# A nanobody against a Salegentibacter DUF1059 protein

The surface this nanobody covers on the DUF1059 domain-containing protein from Salegentibacter is a strand edge and a neighbouring helix. The strand offers backbone hydrogen bonds, while the helix mixes nonpolar and charged side chains.

Target sequence: MKVYHCRDAGFECKLEIHGDDKEEILRLAEIHALKVHGQEPSDQMREDMERLVRNEKHSPADDVKMNQ

Starting nanobody: QVQLQESGGGLVQAGGSLTLSCAVSGLTFSNYNMGWFRQAPGKEREFVAAINSRGSITYYTDSVKGRFTISRDNAKNTVFLQMNSLKPEDTAVYYCAAGDARYDPDDLMLGNADYWGQGTQVTVSS

Here is the predicted structure of the unmutated complex.
Amino acid sequence: MKVYHCRDAGFECKLEIHGDDKEEILRLAEIHALKVHGQEPSDQMREDMERLVRNEKHSPADDVKMNQ
Amino acid sequence: QVQLQESGGGLVQAGGSLTLSCAVSGLTFSNYNMGWFRQAPGKEREFVAAINSRGSITYYTDSVKGRFTISRDNAKNTVFLQMNSLKPEDTAVYYCAAGDARYDPDDLMLGNADYWGQGTQVTVSS
């Protein structure tokens, strides 16, 4: 599971986008930036967004199962 | 006759949890993005969370960061909001909303929903 935070891209925006597919998240982040923030897509914006997509942590309970 | 019926609201102490449900009828549920909004007294309705029709993408507002989880069960025509670590600031009427999945969930986030539920009250006491 991956996450993108719109505020990390420099927008005054509270949106988080979550999913398993980084490319789908990036497509939606670009659409959101255009529709909500009026920012036309650019290669630089895409590069910045790619660096901002992060992996979500899995539950600590999953790690504990290994003590069996 | 499309109906969105919220349930699961109530009074809970700060730090507690609630699960909201929204049962949907009168539409092909798998063709809709689903979302949750809330409205506190004297405030504008605000976006909380959305989930696309397939359940592969979720949107959240950052004030619920890590505390709320949206999910859906397409076999039961139901969308859920799991609310953990509740705060008095989460007190509001919570509304379920549906938007056509031919549009991205962004339209729903902006409040451009085709259908709205009646709301369920969530009250978090300190």

Numbering runs sequentially along each chain, without an antibody scheme. All structures are models, and every verdict on binding is a prediction from scoring them, not a measurement.

Initially, the binder's CDR2 loop and adjoining framework form backbone hydrogen bonds with target Lys14, Glu16 and His18, while CDR3 meets the helix from Arg27 to Val36. Each variant makes substitutions in the parent, the best binder design so far.

## Variant 1

Q: What does p.Asp107Met + p.Met109Trp do to the starting design?

A: The modelled interface improves. Binder position 107 gives up its salt bridge to target Lys35, while the larger Trp109 keeps the packing against target Leu15 and His32 and adds Lys14. The extra packing may outweigh the lost charge pair. Both substitutions carry forward.

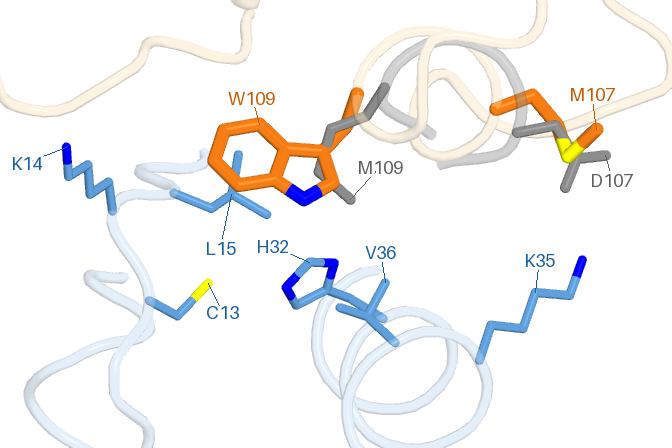
Substitutions p.Asp107Met + p.Met109Trp near target Lys14, Leu15, His32 and Lys35, with old side chains gray, new ones orange and target residues blue. These views use one predicted model apiece and draw its polar contacts as dashes; the description keeps to bonds found in a majority of the models.

## Variant 2

Q: How does p.Thr58Arg + p.Asp106Asn fare?

A: It ranks far lower. In the parent, Thr58 bonds backbone to backbone with target His18, and Asp106 hydrogen-bonds to and rests against target His32. The variant cannot be placed reliably, so its contacts offer no explanation.

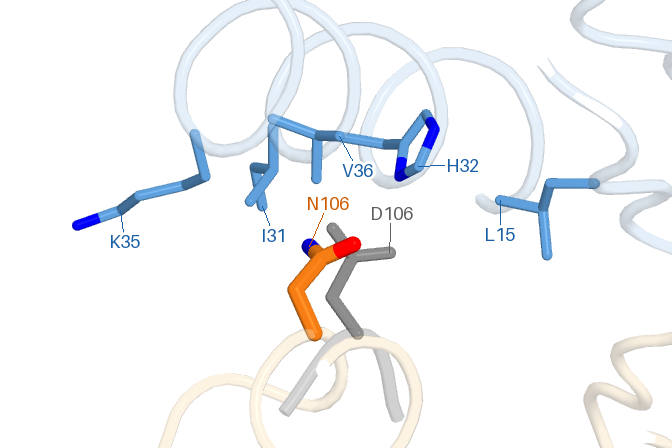
Substitution p.Asp106Asn beside target Ile31, His32 and Lys35.

## Variant 3

Q: What follows from p.Ile57Phe + p.Asp106Ser?

A: The predicted effect is strongly negative, and the binder's placement is uncertain. The parent's Ile57 lies against target Glu24 and Leu28, where a ring may fit poorly. Serine may also be too short to reach target His32 as Asp106 does.

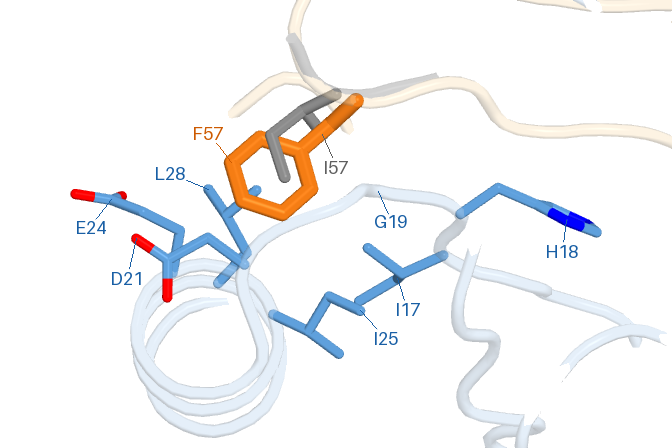
Substitution p.Ile57Phe among target Ile17, Glu24, Ile25 and Leu28.

## Variant 4

Q: Where does p.Ile57Gly + p.Asp106Leu rank?

A: Far lower than the parent, with no dependable docking. Glycine removes the side chain that meets target Glu24 and Leu28, and leucine's side chain cannot hydrogen-bond to target His32. Either loss could be responsible.

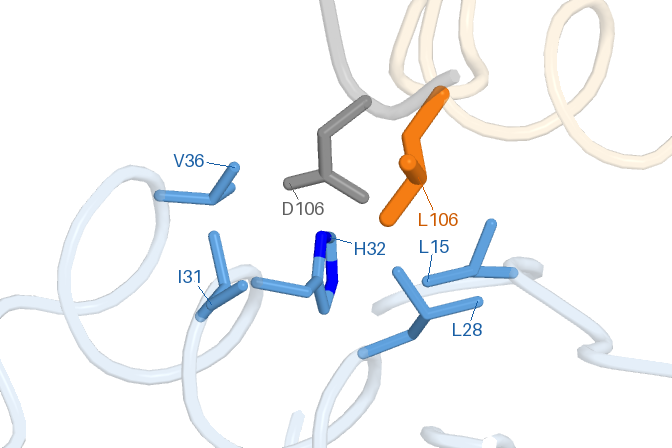
Substitution p.Asp106Leu with target Leu28, Ile31 and His32.

## Variant 5

Q: What happens with p.Asp104Thr + p.Trp109Lys?

A: The modelled interface deteriorates sharply, leaving no trustworthy arrangement. The parent's Asp104 sits near like-charged target Glu24, but touches Leu28 and forms a salt bridge with Arg27 that threonine cannot make. Lysine puts a charge where Trp109 covers target Lys14, Leu15 and His32, plausibly a poor match.

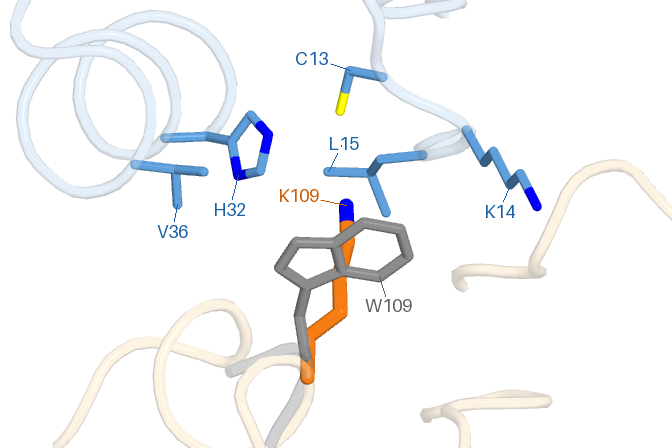
Substitution p.Trp109Lys, laid onto the parent's pose, near target Lys14, Leu15 and His32.

## Variant 6

Q: How does p.Thr58Arg + p.Asp106Asn + p.Trp109Tyr compare with the parent?

A: It is far superior by the score and becomes the parent. Arg58 keeps the backbone bond to target His18. Asn106 retains the contacts with target His32 and adds a hydrogen bond to the Leu28 backbone, probably because its amide can donate one where aspartate cannot. Tyr109 stays on target Leu15 and His32, exchanging Lys14 for Val36.

Elsewhere, binder Ser56 gains a hydrogen bond to target Glu24, and binder Ile57 reaches target Ile17. Binder Asp104 leaves target Arg27 and Leu28 for a salt bridge with Lys35. Only position 109 separates this design from variant 2, so tyrosine is strongly favored over tryptophan alongside Arg58 and Asn106, perhaps because its smaller ring lets the loop settle.

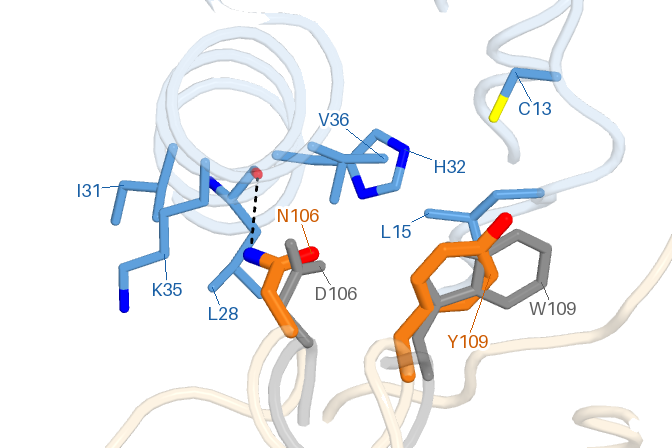
Substitutions p.Asp106Asn + p.Trp109Tyr with target Leu15, Leu28, His32 and Val36.

## Variant 7

Q: What is the effect of p.Ile57Ser + p.Arg58Lys?

A: The predicted effect is heavily negative, and no clear pose emerges. The parent's Ile57 nestles among target Ile17, Glu24, Ile25 and Leu28, a largely nonpolar patch ill suited to serine. That seems the likelier cause, since Arg58 holds target His18 through its backbone, but the substitutions are not tested apart.

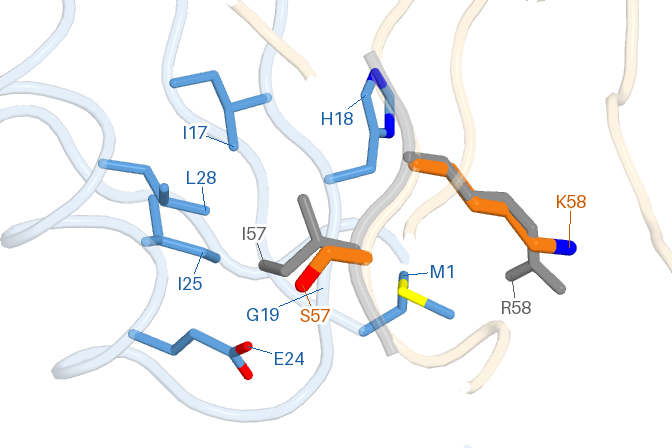
Substitutions p.Ile57Ser + p.Arg58Lys, laid onto the parent's pose, near target Ile17, His18 and Leu28.

## Variant 8

Q: What comes of p.Asn106Gly + p.Tyr109Trp?

A: This variant is far inferior by the score and has no reliable placement. Glycine lacks the amide with which Asn106 can bond to target Leu28 and His32. Tryptophan may crowd the tyrosine's site on target Leu15, His32 and Val36.

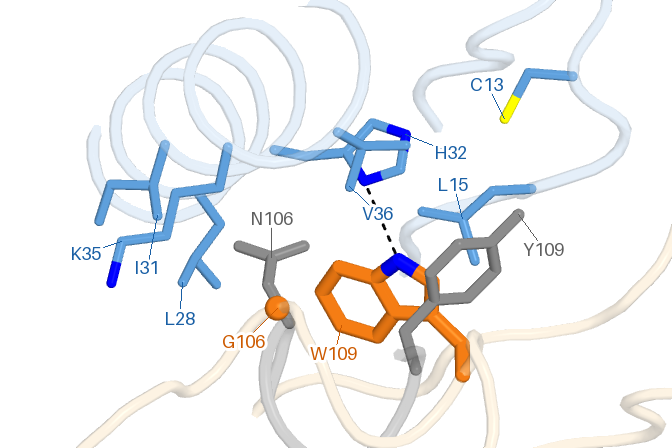
Substitutions p.Asn106Gly + p.Tyr109Trp beside target Leu15, Leu28, His32 and Val36.

## Variant 9

Q: How does the model respond to p.Arg58Thr + p.Tyr109Pro?

A: The modelled interface deteriorates greatly, and its geometry becomes uncertain. Threonine makes the backbone bond to target His18 in earlier designs, so suspicion falls on proline, which constrains the loop and removes the aromatic ring from target Leu15, His32 and Val36.

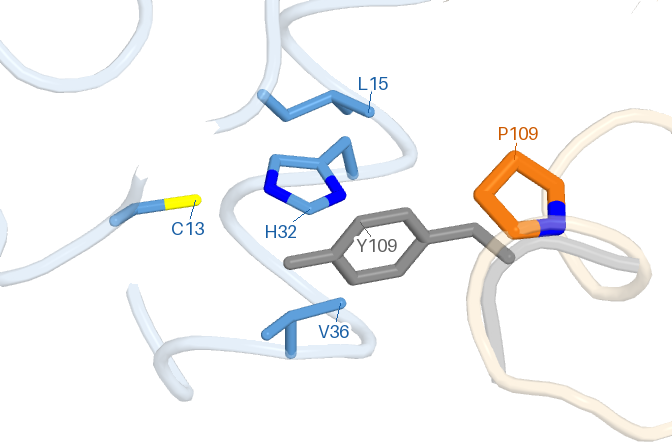
Substitution p.Tyr109Pro near target Leu15, His32 and Val36.

## Variant 10

Q: What about p.Pro105Leu + p.Asn106Asp + p.Tyr109Met?

A: It ranks much lower, without a credible pose. The parent's Pro105 only grazes target Leu28 but may shape the loop. Restoring the starting residues at 106 and 109 may also forfeit the bond to the target's Leu28 backbone and the ring's contact with Val36.

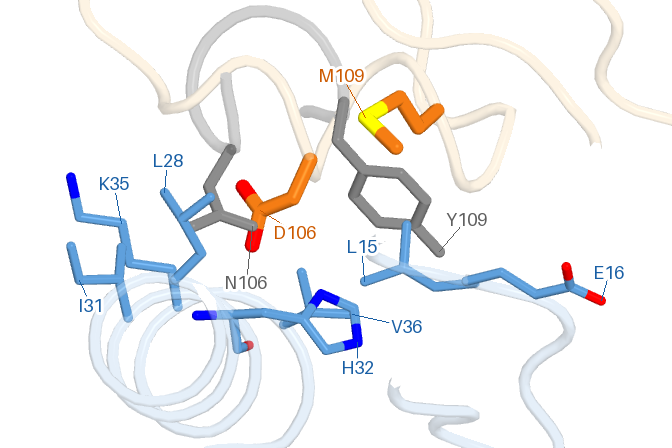
Substitutions p.Asn106Asp + p.Tyr109Met with target Leu15, Leu28, His32 and Val36.

## Variant 11

Q: Where does p.Met107Asp + p.Leu110Met stand?

A: It ranks higher and becomes the parent. Binder Met107 hardly reaches target Lys35, whereas aspartate restores the salt bridge. Flexible Met110 keeps leucine's contact with target Val36 and also lies against Lys35. Either the charge pairing or the added packing could account for the gain.

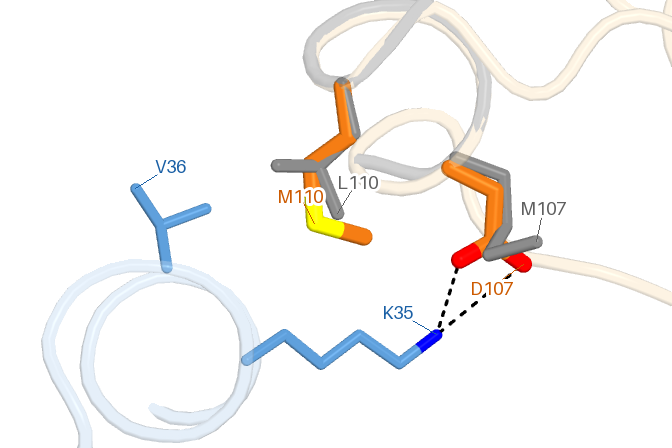
Substitutions p.Met107Asp + p.Leu110Met beside target Lys35 and Val36.

## Variant 12

Q: What results from p.Tyr59Lys + p.Asn106Gln?

A: The predicted effect is negative and large, with no settled pose. Lysine brings a charge to where Tyr59 covers the target's nonpolar Leu15 and Ile17. Glutamine keeps an amide, but its extra length may misalign the hydrogen bonds to target Leu28 and His32.

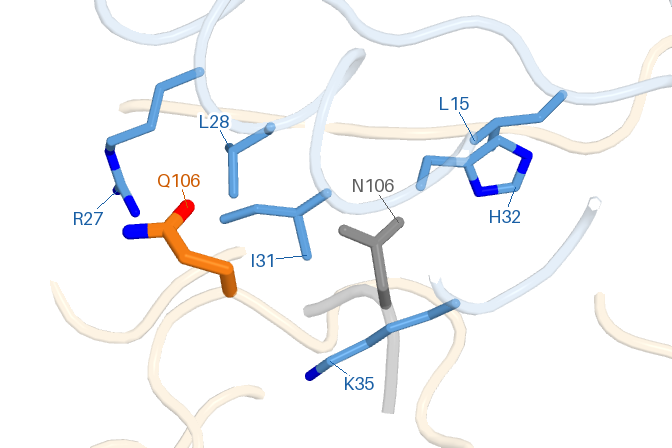
Substitution p.Asn106Gln, laid onto the parent's pose, near target Leu28, Ile31 and His32.

## Variant 13

Q: How does p.Tyr59Gln + p.Pro105Trp perform?

A: By the score it is greatly inferior, and the model cannot position it with confidence. Polar glutamine probably covers target Leu15 and Ile17 less well than tyrosine. Bulky tryptophan may disturb the loop where proline just brushes target Leu28.

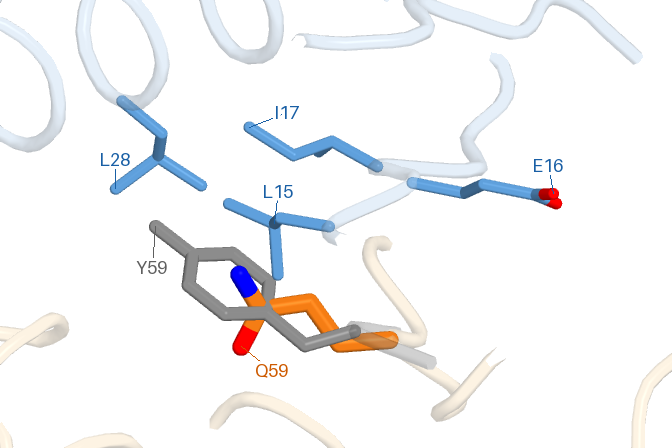
Substitution p.Tyr59Gln with target Leu15, Glu16 and Ile17.

## Variant 14

Q: What does p.Ile57Val + p.Asp104Glu + p.Asn106Asp change?

A: The modelled interface deteriorates severely, although each substitution is conservative. The shorter Val57 keeps target Glu24 and Leu28 but loses Ile17 and Ile25. Glu104 pairs with target Arg27 instead of Lys35, touching Ile31 as well as Leu28. Asp106 holds target His32 but loses the Leu28 backbone bond, and binder Met110 slips off target Lys35. These small losses may add up.

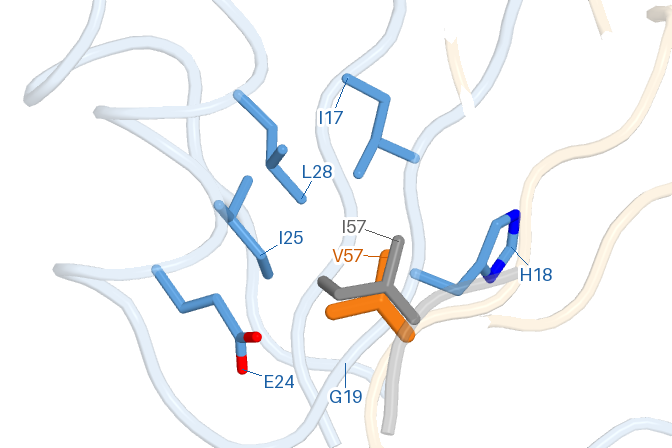
Substitution p.Ile57Val among target Ile17, Glu24, Ile25 and Leu28.

## Variant 15

Q: How is p.Arg54Phe + p.Ile57Val + p.Asp107Asn ranked?

A: Much lower, and its docking is unresolved. The parent's salt bridges from Arg54 to target Glu24 and from Asp107 to target Lys35 both need the charges removed here. Valine may also fill the patch by target Ile17 and Ile25 less fully.

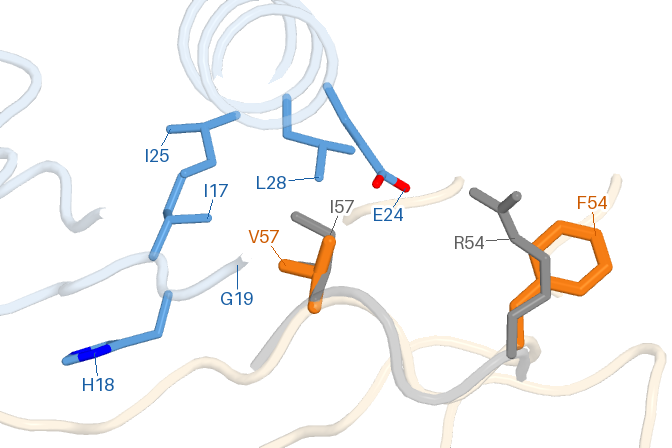
Substitutions p.Arg54Phe + p.Ile57Val near target Ile17, Glu24, Ile25 and Leu28.

## Variant 16

Q: What is predicted for p.Arg54Tyr + p.Asp104Phe + p.Tyr109Phe?

A: The predicted effect is strongly negative, with no dependable structure to inspect. Aromatic rings cannot replace the salt bridges from Arg54 to target Glu24 and from Asp104 to target Lys35. Phe109 retains a ring that could meet target Leu15, His32 and Val36, and the cost of losing the hydroxyl alone is unknown.

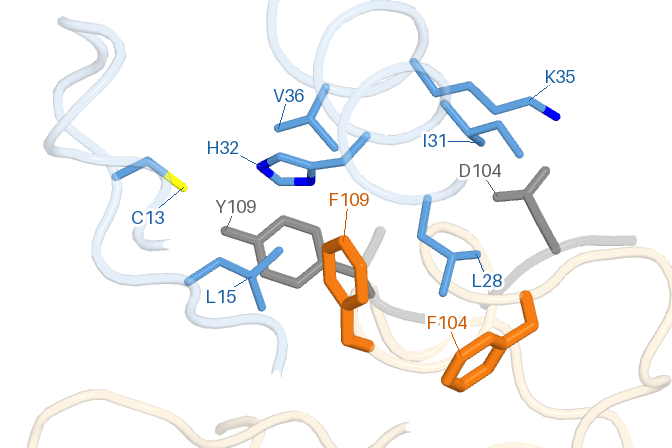
Substitutions p.Asp104Phe + p.Tyr109Phe with target Leu15, Leu28, His32 and Lys35.

## The resulting design

Variant 11 is the best overall and ranks far higher than the start, with a confidently predicted interface. Its net change is p.Thr58Arg + p.Asp106Asn + p.Met109Tyr + p.Leu110Met.

Final nanobody: QVQLQESGGGLVQAGGSLTLSCAVSGLTFSNYNMGWFRQAPGKEREFVAAINSRGSIRYYTDSVKGRFTISRDNAKNTVFLQMNSLKPEDTAVYYCAAGDARYDPNDLYMGNADYWGQGTQVTVSS

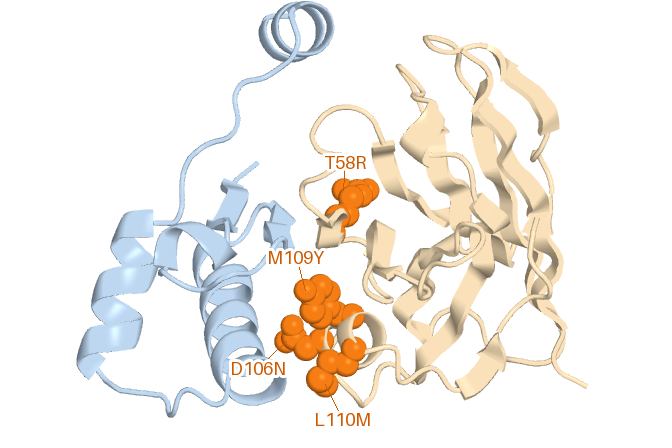
The whole final complex, with the target pale blue, the binder pale orange and side chains that differ from the start as orange spheres.

## What this target wants from a binder

Along the target strand, the predictions favor backbone pairing through binder positions 58, 60 and 62. Beside it, they favor nonpolar cover: Ile57 against target Ile17, Ile25 and Leu28, and aromatic Tyr59 over target Leu15 and Ile17.

On the helix, they favor a short amide, Asn106, bonding to target His32 and the Leu28 backbone, together with Tyr109 across target Leu15, His32 and Val36. Flexible Met110 extends that packing. Complementary charges surround this core, with binder Arg54 facing target Glu24, binder Asp62 facing target Arg7, and binder Asp104 and Asp107 facing target Lys35.

The predictions disfavor designs that shrink or enlarge binder Ile57, put lysine or glutamine at 59, replace Pro105 or Asn106, or remove several salt bridges together. At 109, they disfavor lysine, proline and, alongside Arg58 and Asn106, tryptophan. Only that last comparison isolates a single residue, and the other preferences are inferred from substitutions made in combination.